Designing a minibinder against 4-oxalocrotonate tautomerase

How does a small protein grip a surface built largely from short side chains? This site on bacterial 4-oxalocrotonate tautomerase lies along two helices rich in alanine, valine and serine, interrupted by a histidine and several charged residues. An 89-residue helical minibinder has to cover the small nonpolar groups while accommodating their polar neighbours. All structures here are modelled, and every effect on binding is a prediction rather than a measurement.

The target sequence is: MPTYTVRTSTGRLGPDARASLAHAITSAHTVATGAPGFFAQVVFEEVDTDRHFVGGTPIADELVFVHGQIRAGRTPEQKVALLDALSGVVREVLGVPRRTVWVYLVDLPPADMIEYGYVLPAAGEEAEWLASLDDDTRSYLAPD

The starting binder sequence is: GYAAMLRTLTRLLAEVYALIAILRQIPGGKGLAREFERVHQRIFRMLQEYRETEDPELGRRILRETREAKRELREAIAEARREAAEAAQ

Most of the starting interface comes from the binder's first helix, which runs from Arg7, beside target Asp84, to Gln25, beside target Asp16. The second helix brings Phe44 and Arg51 up to target Val31, and Arg74 in the third forms a salt bridge with target Glu92. Each trial alters the current lead, meaning the best design so far, and is compared with it. Replacements are always in the binder.

Trial 1 changes Gln25 to Tyr, and predicted binding is stronger. The glutamine rests against target Asp16, whereas the tyrosine reaches both Asp16 and Ala19. A broad ring may cover this end of the site somewhat better, at least in the starting design. Tyr25 is carried forward.

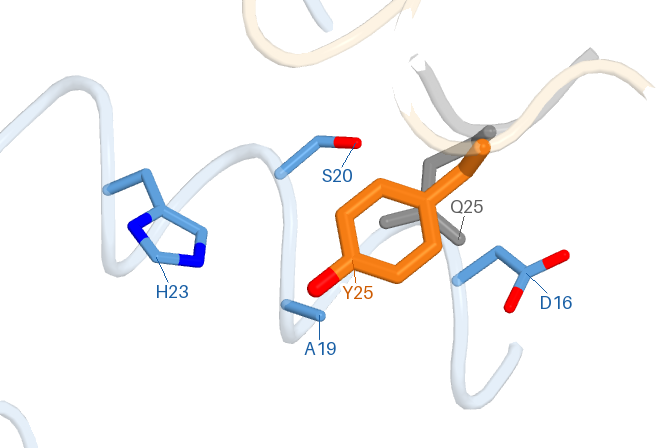
Gln25 to Tyr beside target Asp16, Ala19, Ser20 and His23, with the old side chain in gray, the new one in orange and target residues in blue. In every panel, a dashed line is a polar contact in that particular model; the text goes by what most predictions agree on, which may be fewer bonds.

In trial 2, Leu47 to Val in the second helix is predicted to weaken binding greatly. The leucine only grazes target Val31, and the valine keeps no consistent contact. Farther away, binder Ala21 loses its backbone hydrogen bond to target Ser20. Valine is shorter and less suited to a helix, so it may disturb how the binder's helices sit together. Leu47 stays.

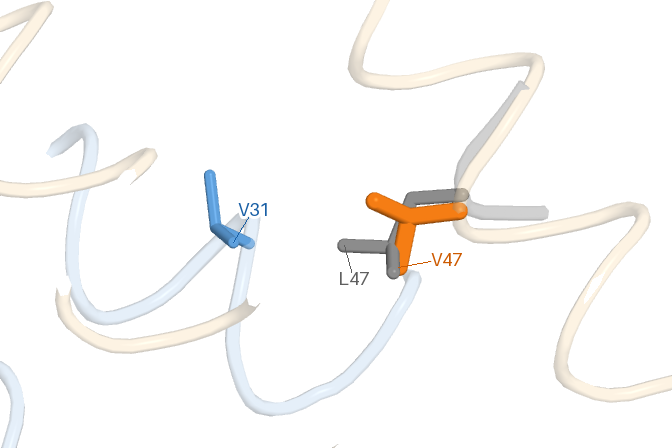
Leu47 to Val, shown with target Val31.

Trial 3 combines Phe44 to Val with Arg51 to His, and the pair is strongly disfavored by the calculation. In the current lead, Phe44 lies against target Thr30 and Val31, while Arg51 hydrogen bonds to the backbone of target Val31 and Ala32. The variant cannot be placed reliably on the target, so its contacts are unknown. Both new side chains are shorter, but we cannot divide the blame between them, and neither is kept.

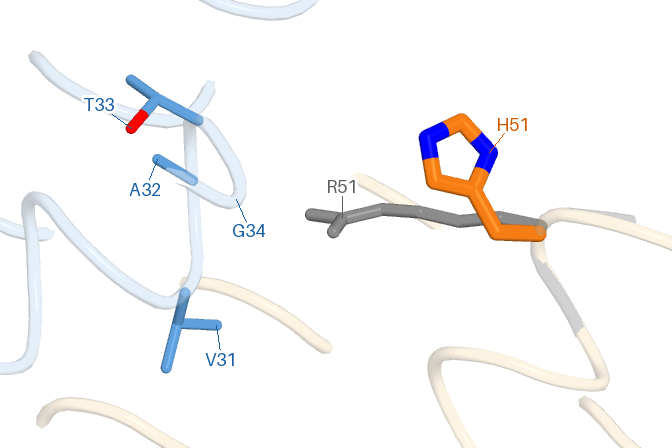
Arg51 to His near target Val31, Ala32, Thr33 and Gly34.

Trial 4 makes the single replacement Arg51 to Val, and predicted binding is much weaker. Again the model settles on no trustworthy arrangement, even with Phe44 present. Arginine carries hydrogen bond donors at the end of a long chain, well suited to reaching backbone carbonyls such as those of target Val31 and Ala32. Valine has neither the reach nor the donors, which probably accounts for the loss. Arg51 remains.

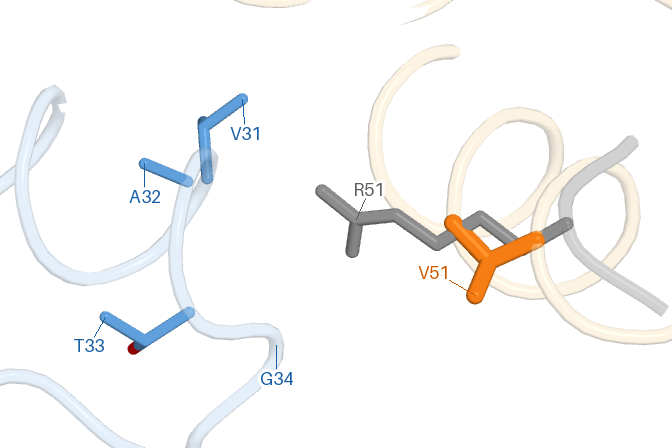
Arg51 to Val beside the target stretch from Val31 to Gly34.

Glu15 to Asp and Arg24 to Val, made together in trial 5, are predicted to diminish binding sharply. Both lie in the first helix. The shorter aspartate gives up the glutamate's contact with target Gly88 yet remains near the like charge of target Glu92, and the valine loses the arginine's faint contact with target His23. Binder Arg7 and Arg11 also stop packing against target Asp84, and Arg11 comes near the positive charge of target Arg91. Either replacement could be responsible, and both are dropped.

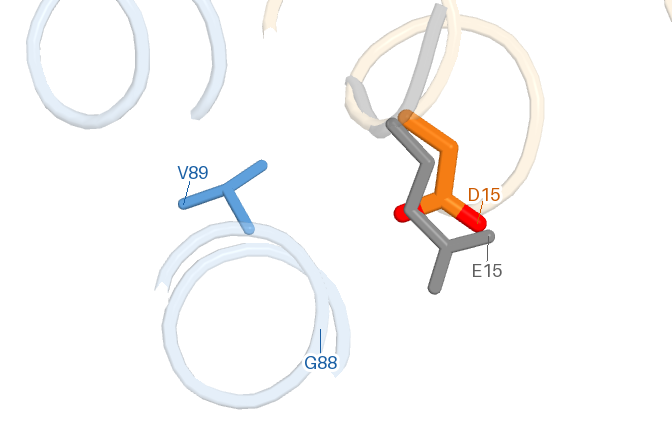
Glu15 to Asp with target Gly88 and Val89.

Trial 6 changes Leu6 to Ala near the start of the first helix, and the design is predicted to bind more tightly. Neither side chain has a lasting contact with the target, but at the far end of the helix, binder Tyr25 gains a hydrogen bond to target His23. Alanine favors helices and might subtly alter how this one sits, although the local contacts offer no explanation. Ala6 joins the current lead.

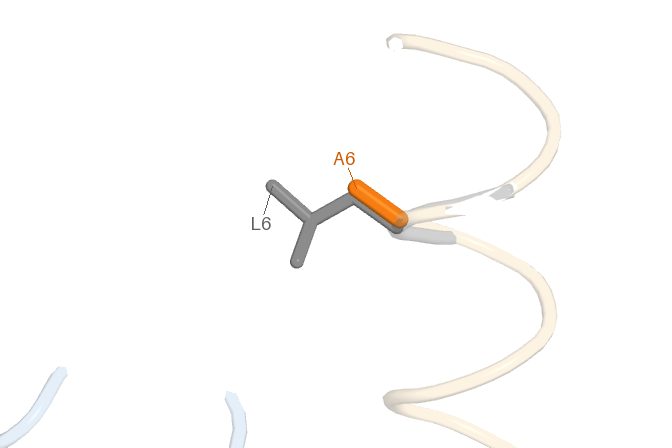
Leu6 to Ala, with no target residue near enough to be drawn.

With Leu13 to Asn in trial 7, predicted binding is weaker. From the first helix, leucine presses against target Val31, which asparagine only brushes. Neighbouring contacts shift too: binder Tyr17 trades target His23 for Val31, and binder Tyr25 loses its packing and hydrogen bond with His23, although binder Ala21 now meets that histidine. A polar amide is probably a poor cover for the methyl groups of a valine. Leu13 is retained.

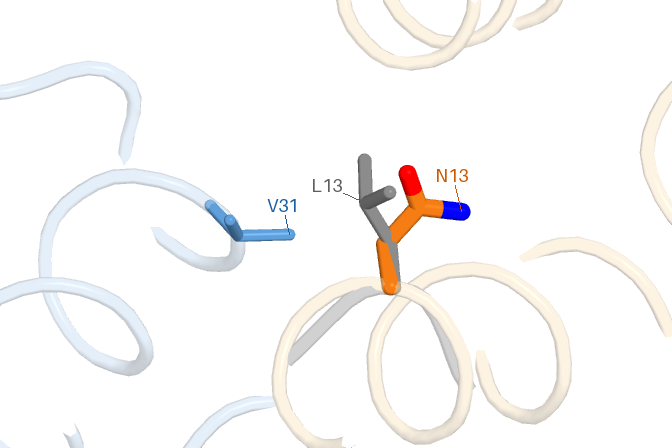
Leu13 to Asn next to target Val31.

Trial 8, Tyr17 to Leu, is predicted to weaken binding substantially. Midway along the first helix, the tyrosine spans target His23 and Ser27. Leucine keeps only Ser27, and binder Phe44 also loses touch with target Thr30. Hydrophobic character alone seems insufficient here, and the long, flat ring may be needed to reach the histidine. The current lead keeps Tyr17.

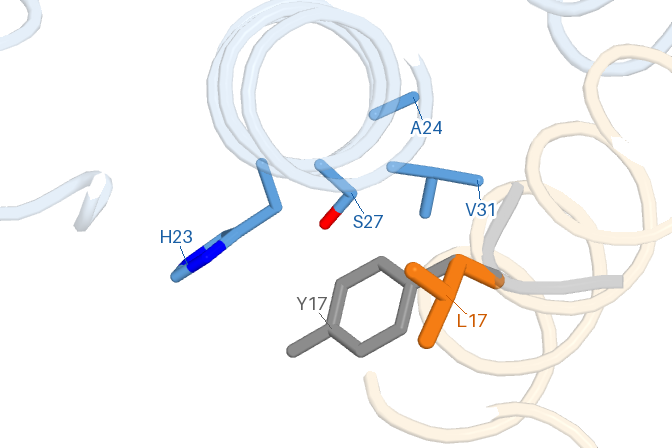
Tyr17 to Leu among target His23, Ala24, Ser27 and Val31.

In trial 9, Thr10 to Lys gives a design predicted to bind far more weakly. This first-helix threonine nestles among target Val31, Ala32 and Ala81, touching both target helices. Lysine retains only Val31, and binder Arg51 loses its hydrogen bond to that residue's backbone. A long, charged side chain probably fits poorly into such a compact, nonpolar space, and Thr10 stays.

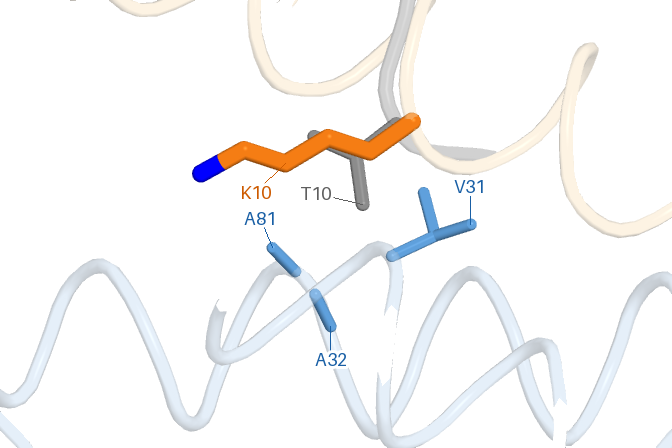
Thr10 to Lys with target Val31, Ala32 and Ala81.

Trial 10 pairs Arg24 to Met with His40 to Phe, and together they are predicted to boost binding. Methionine settles against target His23, which the arginine scarcely reached. In the second helix, phenylalanine packs against target Val31, where the histidine only skimmed Ser27 and Val31. Turning marginal contacts by polar side chains into fuller nonpolar ones plausibly explains the gain, though neither replacement can be credited alone. Both are carried forward.

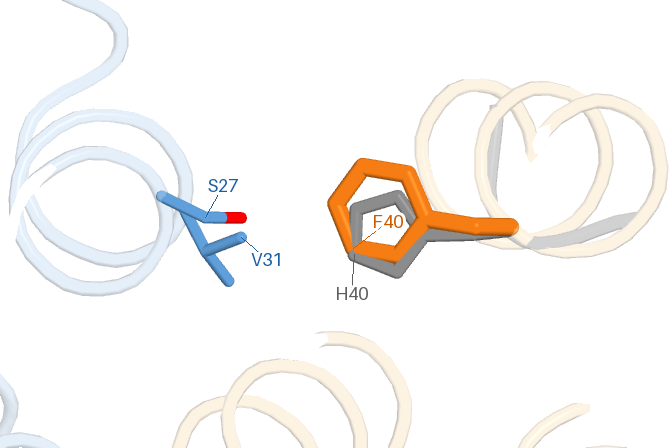
His40 to Phe beside target Ser27 and Val31.

Trial 11 returns Tyr25 to Gln, and predicted binding is essentially unchanged. By now the tyrosine contacts target Asp16, Ala19, Ser20 and His23, with a hydrogen bond to the histidine. Glutamine keeps the first three and loses His23. The advantage seen in trial 1 thus appears to depend on the rest of the binder, perhaps because Met24 now also covers the histidine. Tyr25 remains in the current lead.

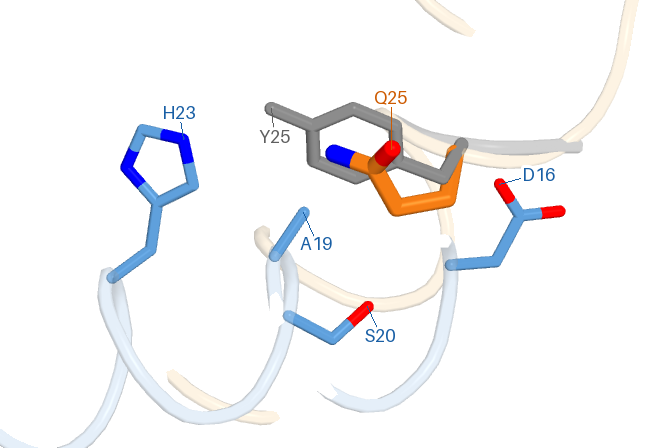
Tyr25 to Gln alongside target Asp16, Ala19, Ser20 and His23.

Arg7 to Pro, in trial 12, is heavily disfavored by the calculation. Arginine lies across target Val80 and Ala81, while proline touches only Val80. The salt bridge from binder Arg11 to target Asp84 disappears, as does the hydrogen bond from binder Arg51 to target Val31. Proline lacks a backbone amide hydrogen and may distort the first helix, which would explain losses beyond its own position. Arg7 is kept.

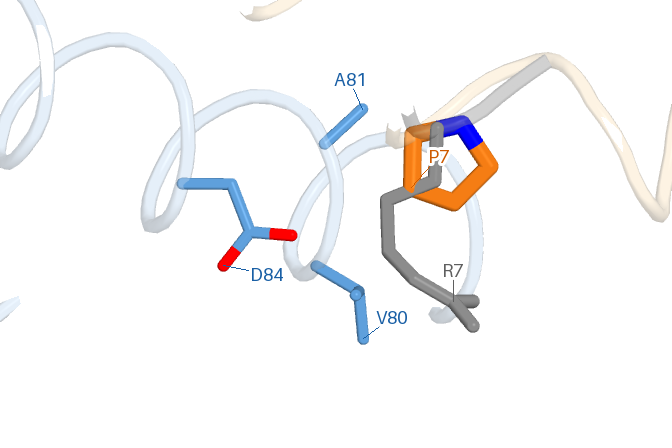
Arg7 to Pro near target Val80, Ala81 and Asp84.

Trial 13 changes Tyr17 to Val, and predicted binding is far weaker. Valine contacts target Ala24 and Ser27 but misses His23. Binder Ala21 and Ile22 pick up target His23 and Glu92 respectively, while binder Arg11 loses its hold on target Asp84 and Ala85, salt bridge included. Leucine and valine both fall short of the histidine, supporting the inference that reach matters at position 17. The replacement is discarded.

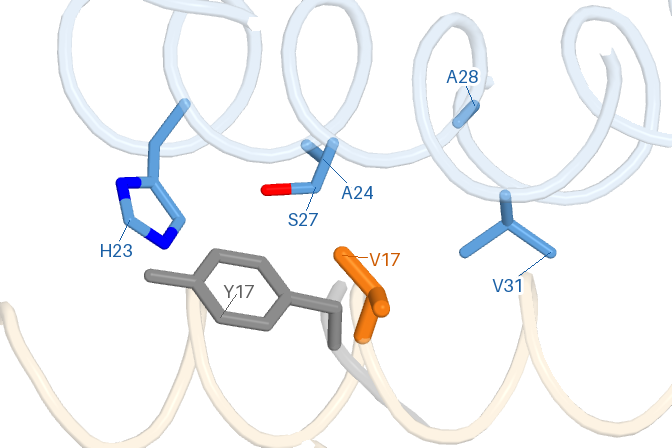
Tyr17 to Val with target His23, Ala24, Ser27, Ala28 and Val31.

In trial 14, Tyr25 to Phe leaves predicted binding about the same. The ring still covers target Asp16, Ala19, Ser20 and His23, but without a hydroxyl it cannot hydrogen bond to the histidine. As in trial 11, that bond appears to be worth little, possibly because water can serve the same partners. The current lead is unchanged.

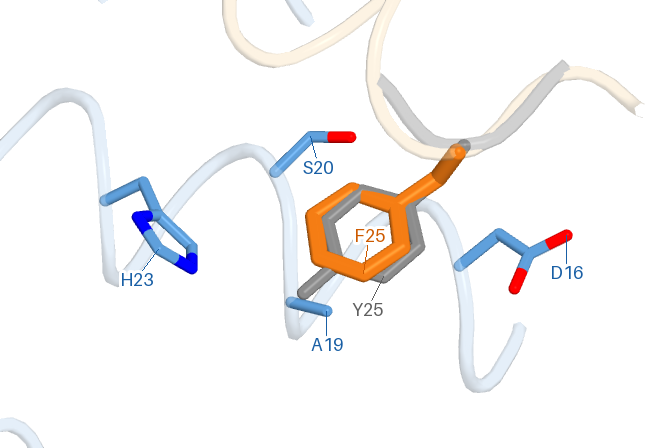
Tyr25 to Phe beside target Asp16, Ala19, Ser20 and His23.

Trial 15 joins Phe44 to Ile with Arg51 to Tyr, a combination predicted to diminish binding greatly. Isoleucine holds target Val31 but loses Thr30, and tyrosine offers only a glancing contact with Val31 in place of the hydrogen bond to its backbone. Binder Arg11 also loses its salt bridge to target Asp84 and its contact with Ala85. The result fits a need for arginine at position 51, though the isoleucine may contribute. Neither is adopted.

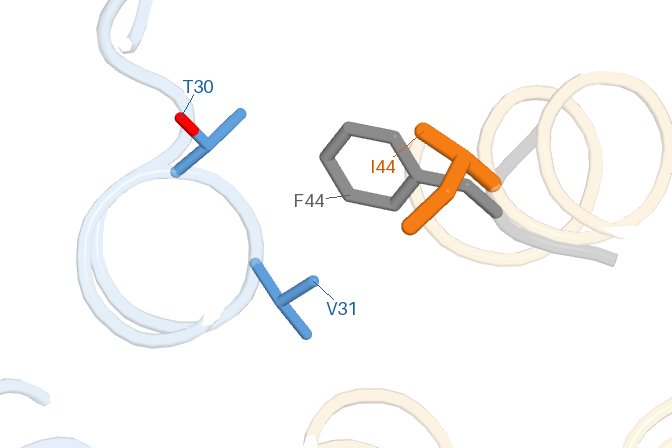
Phe44 to Ile next to target Thr30 and Val31.

Arg11 to Lys, in trial 16, makes little difference to predicted binding. The first-helix arginine lies against target Asp84 and Ala85 and forms a salt bridge with the aspartate, whereas lysine keeps only the packing against Asp84. That bridge therefore seems dispensable, at least while a positive charge remains nearby, and its loss in earlier trials may be a symptom of wider disturbance. Arg11 stays.

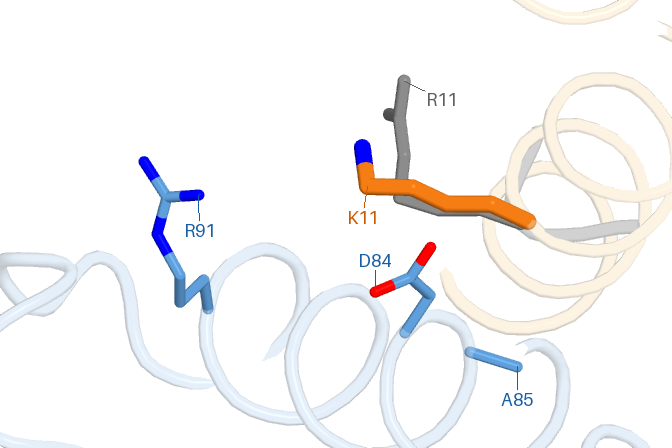
Arg11 to Lys with target Asp84, Ala85 and Arg91.

The best design overall comes from trial 10 and carries Leu6 to Ala, Arg24 to Met, Gln25 to Tyr and His40 to Phe. It is predicted to bind far more tightly than the starting design, and its interface is modelled with confidence.

Its sequence is: GYAAMARTLTRLLAEVYALIAILMYIPGGKGLAREFERVFQRIFRMLQEYRETEDPELGRRILRETREAKRELREAIAEARREAAEAAQ

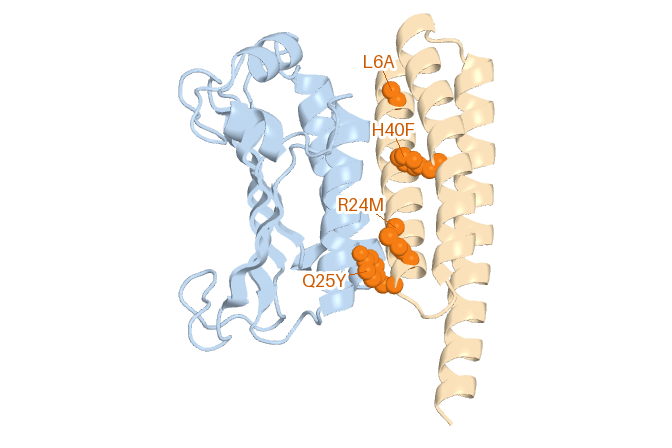
The whole final complex, with the target in pale blue, the binder in pale orange and side chains that differ from the start as orange spheres.

For this target, the predictions favor an unbroken first helix laid across both target helices, with a compact threonine at binder position 10, a nonpolar leucine at 13 and a long aromatic side chain, tyrosine, at 17. From the second helix they favor Arg51 reaching the backbone of target Val31, with Leu47 in a probable supporting role. Binder Phe40 and Phe44 help enclose that valine and Met24 covers target His23, although none of these three is tested alone. Alanine is preferred to leucine at binder position 6, away from the interface.

In the best design, position 25 accepts tyrosine, phenylalanine or glutamine, and position 11 accepts arginine or lysine. The predictions disfavor proline at 7, lysine at 10, a polar amide at 13, smaller aliphatic side chains at 17, 47 or 51, and shortening 15 and 24 together. Overall, they favor surrounding target Val31 with nonpolar side chains, hydrogen bonding to its backbone and keeping a ring against target His23 and Ser27.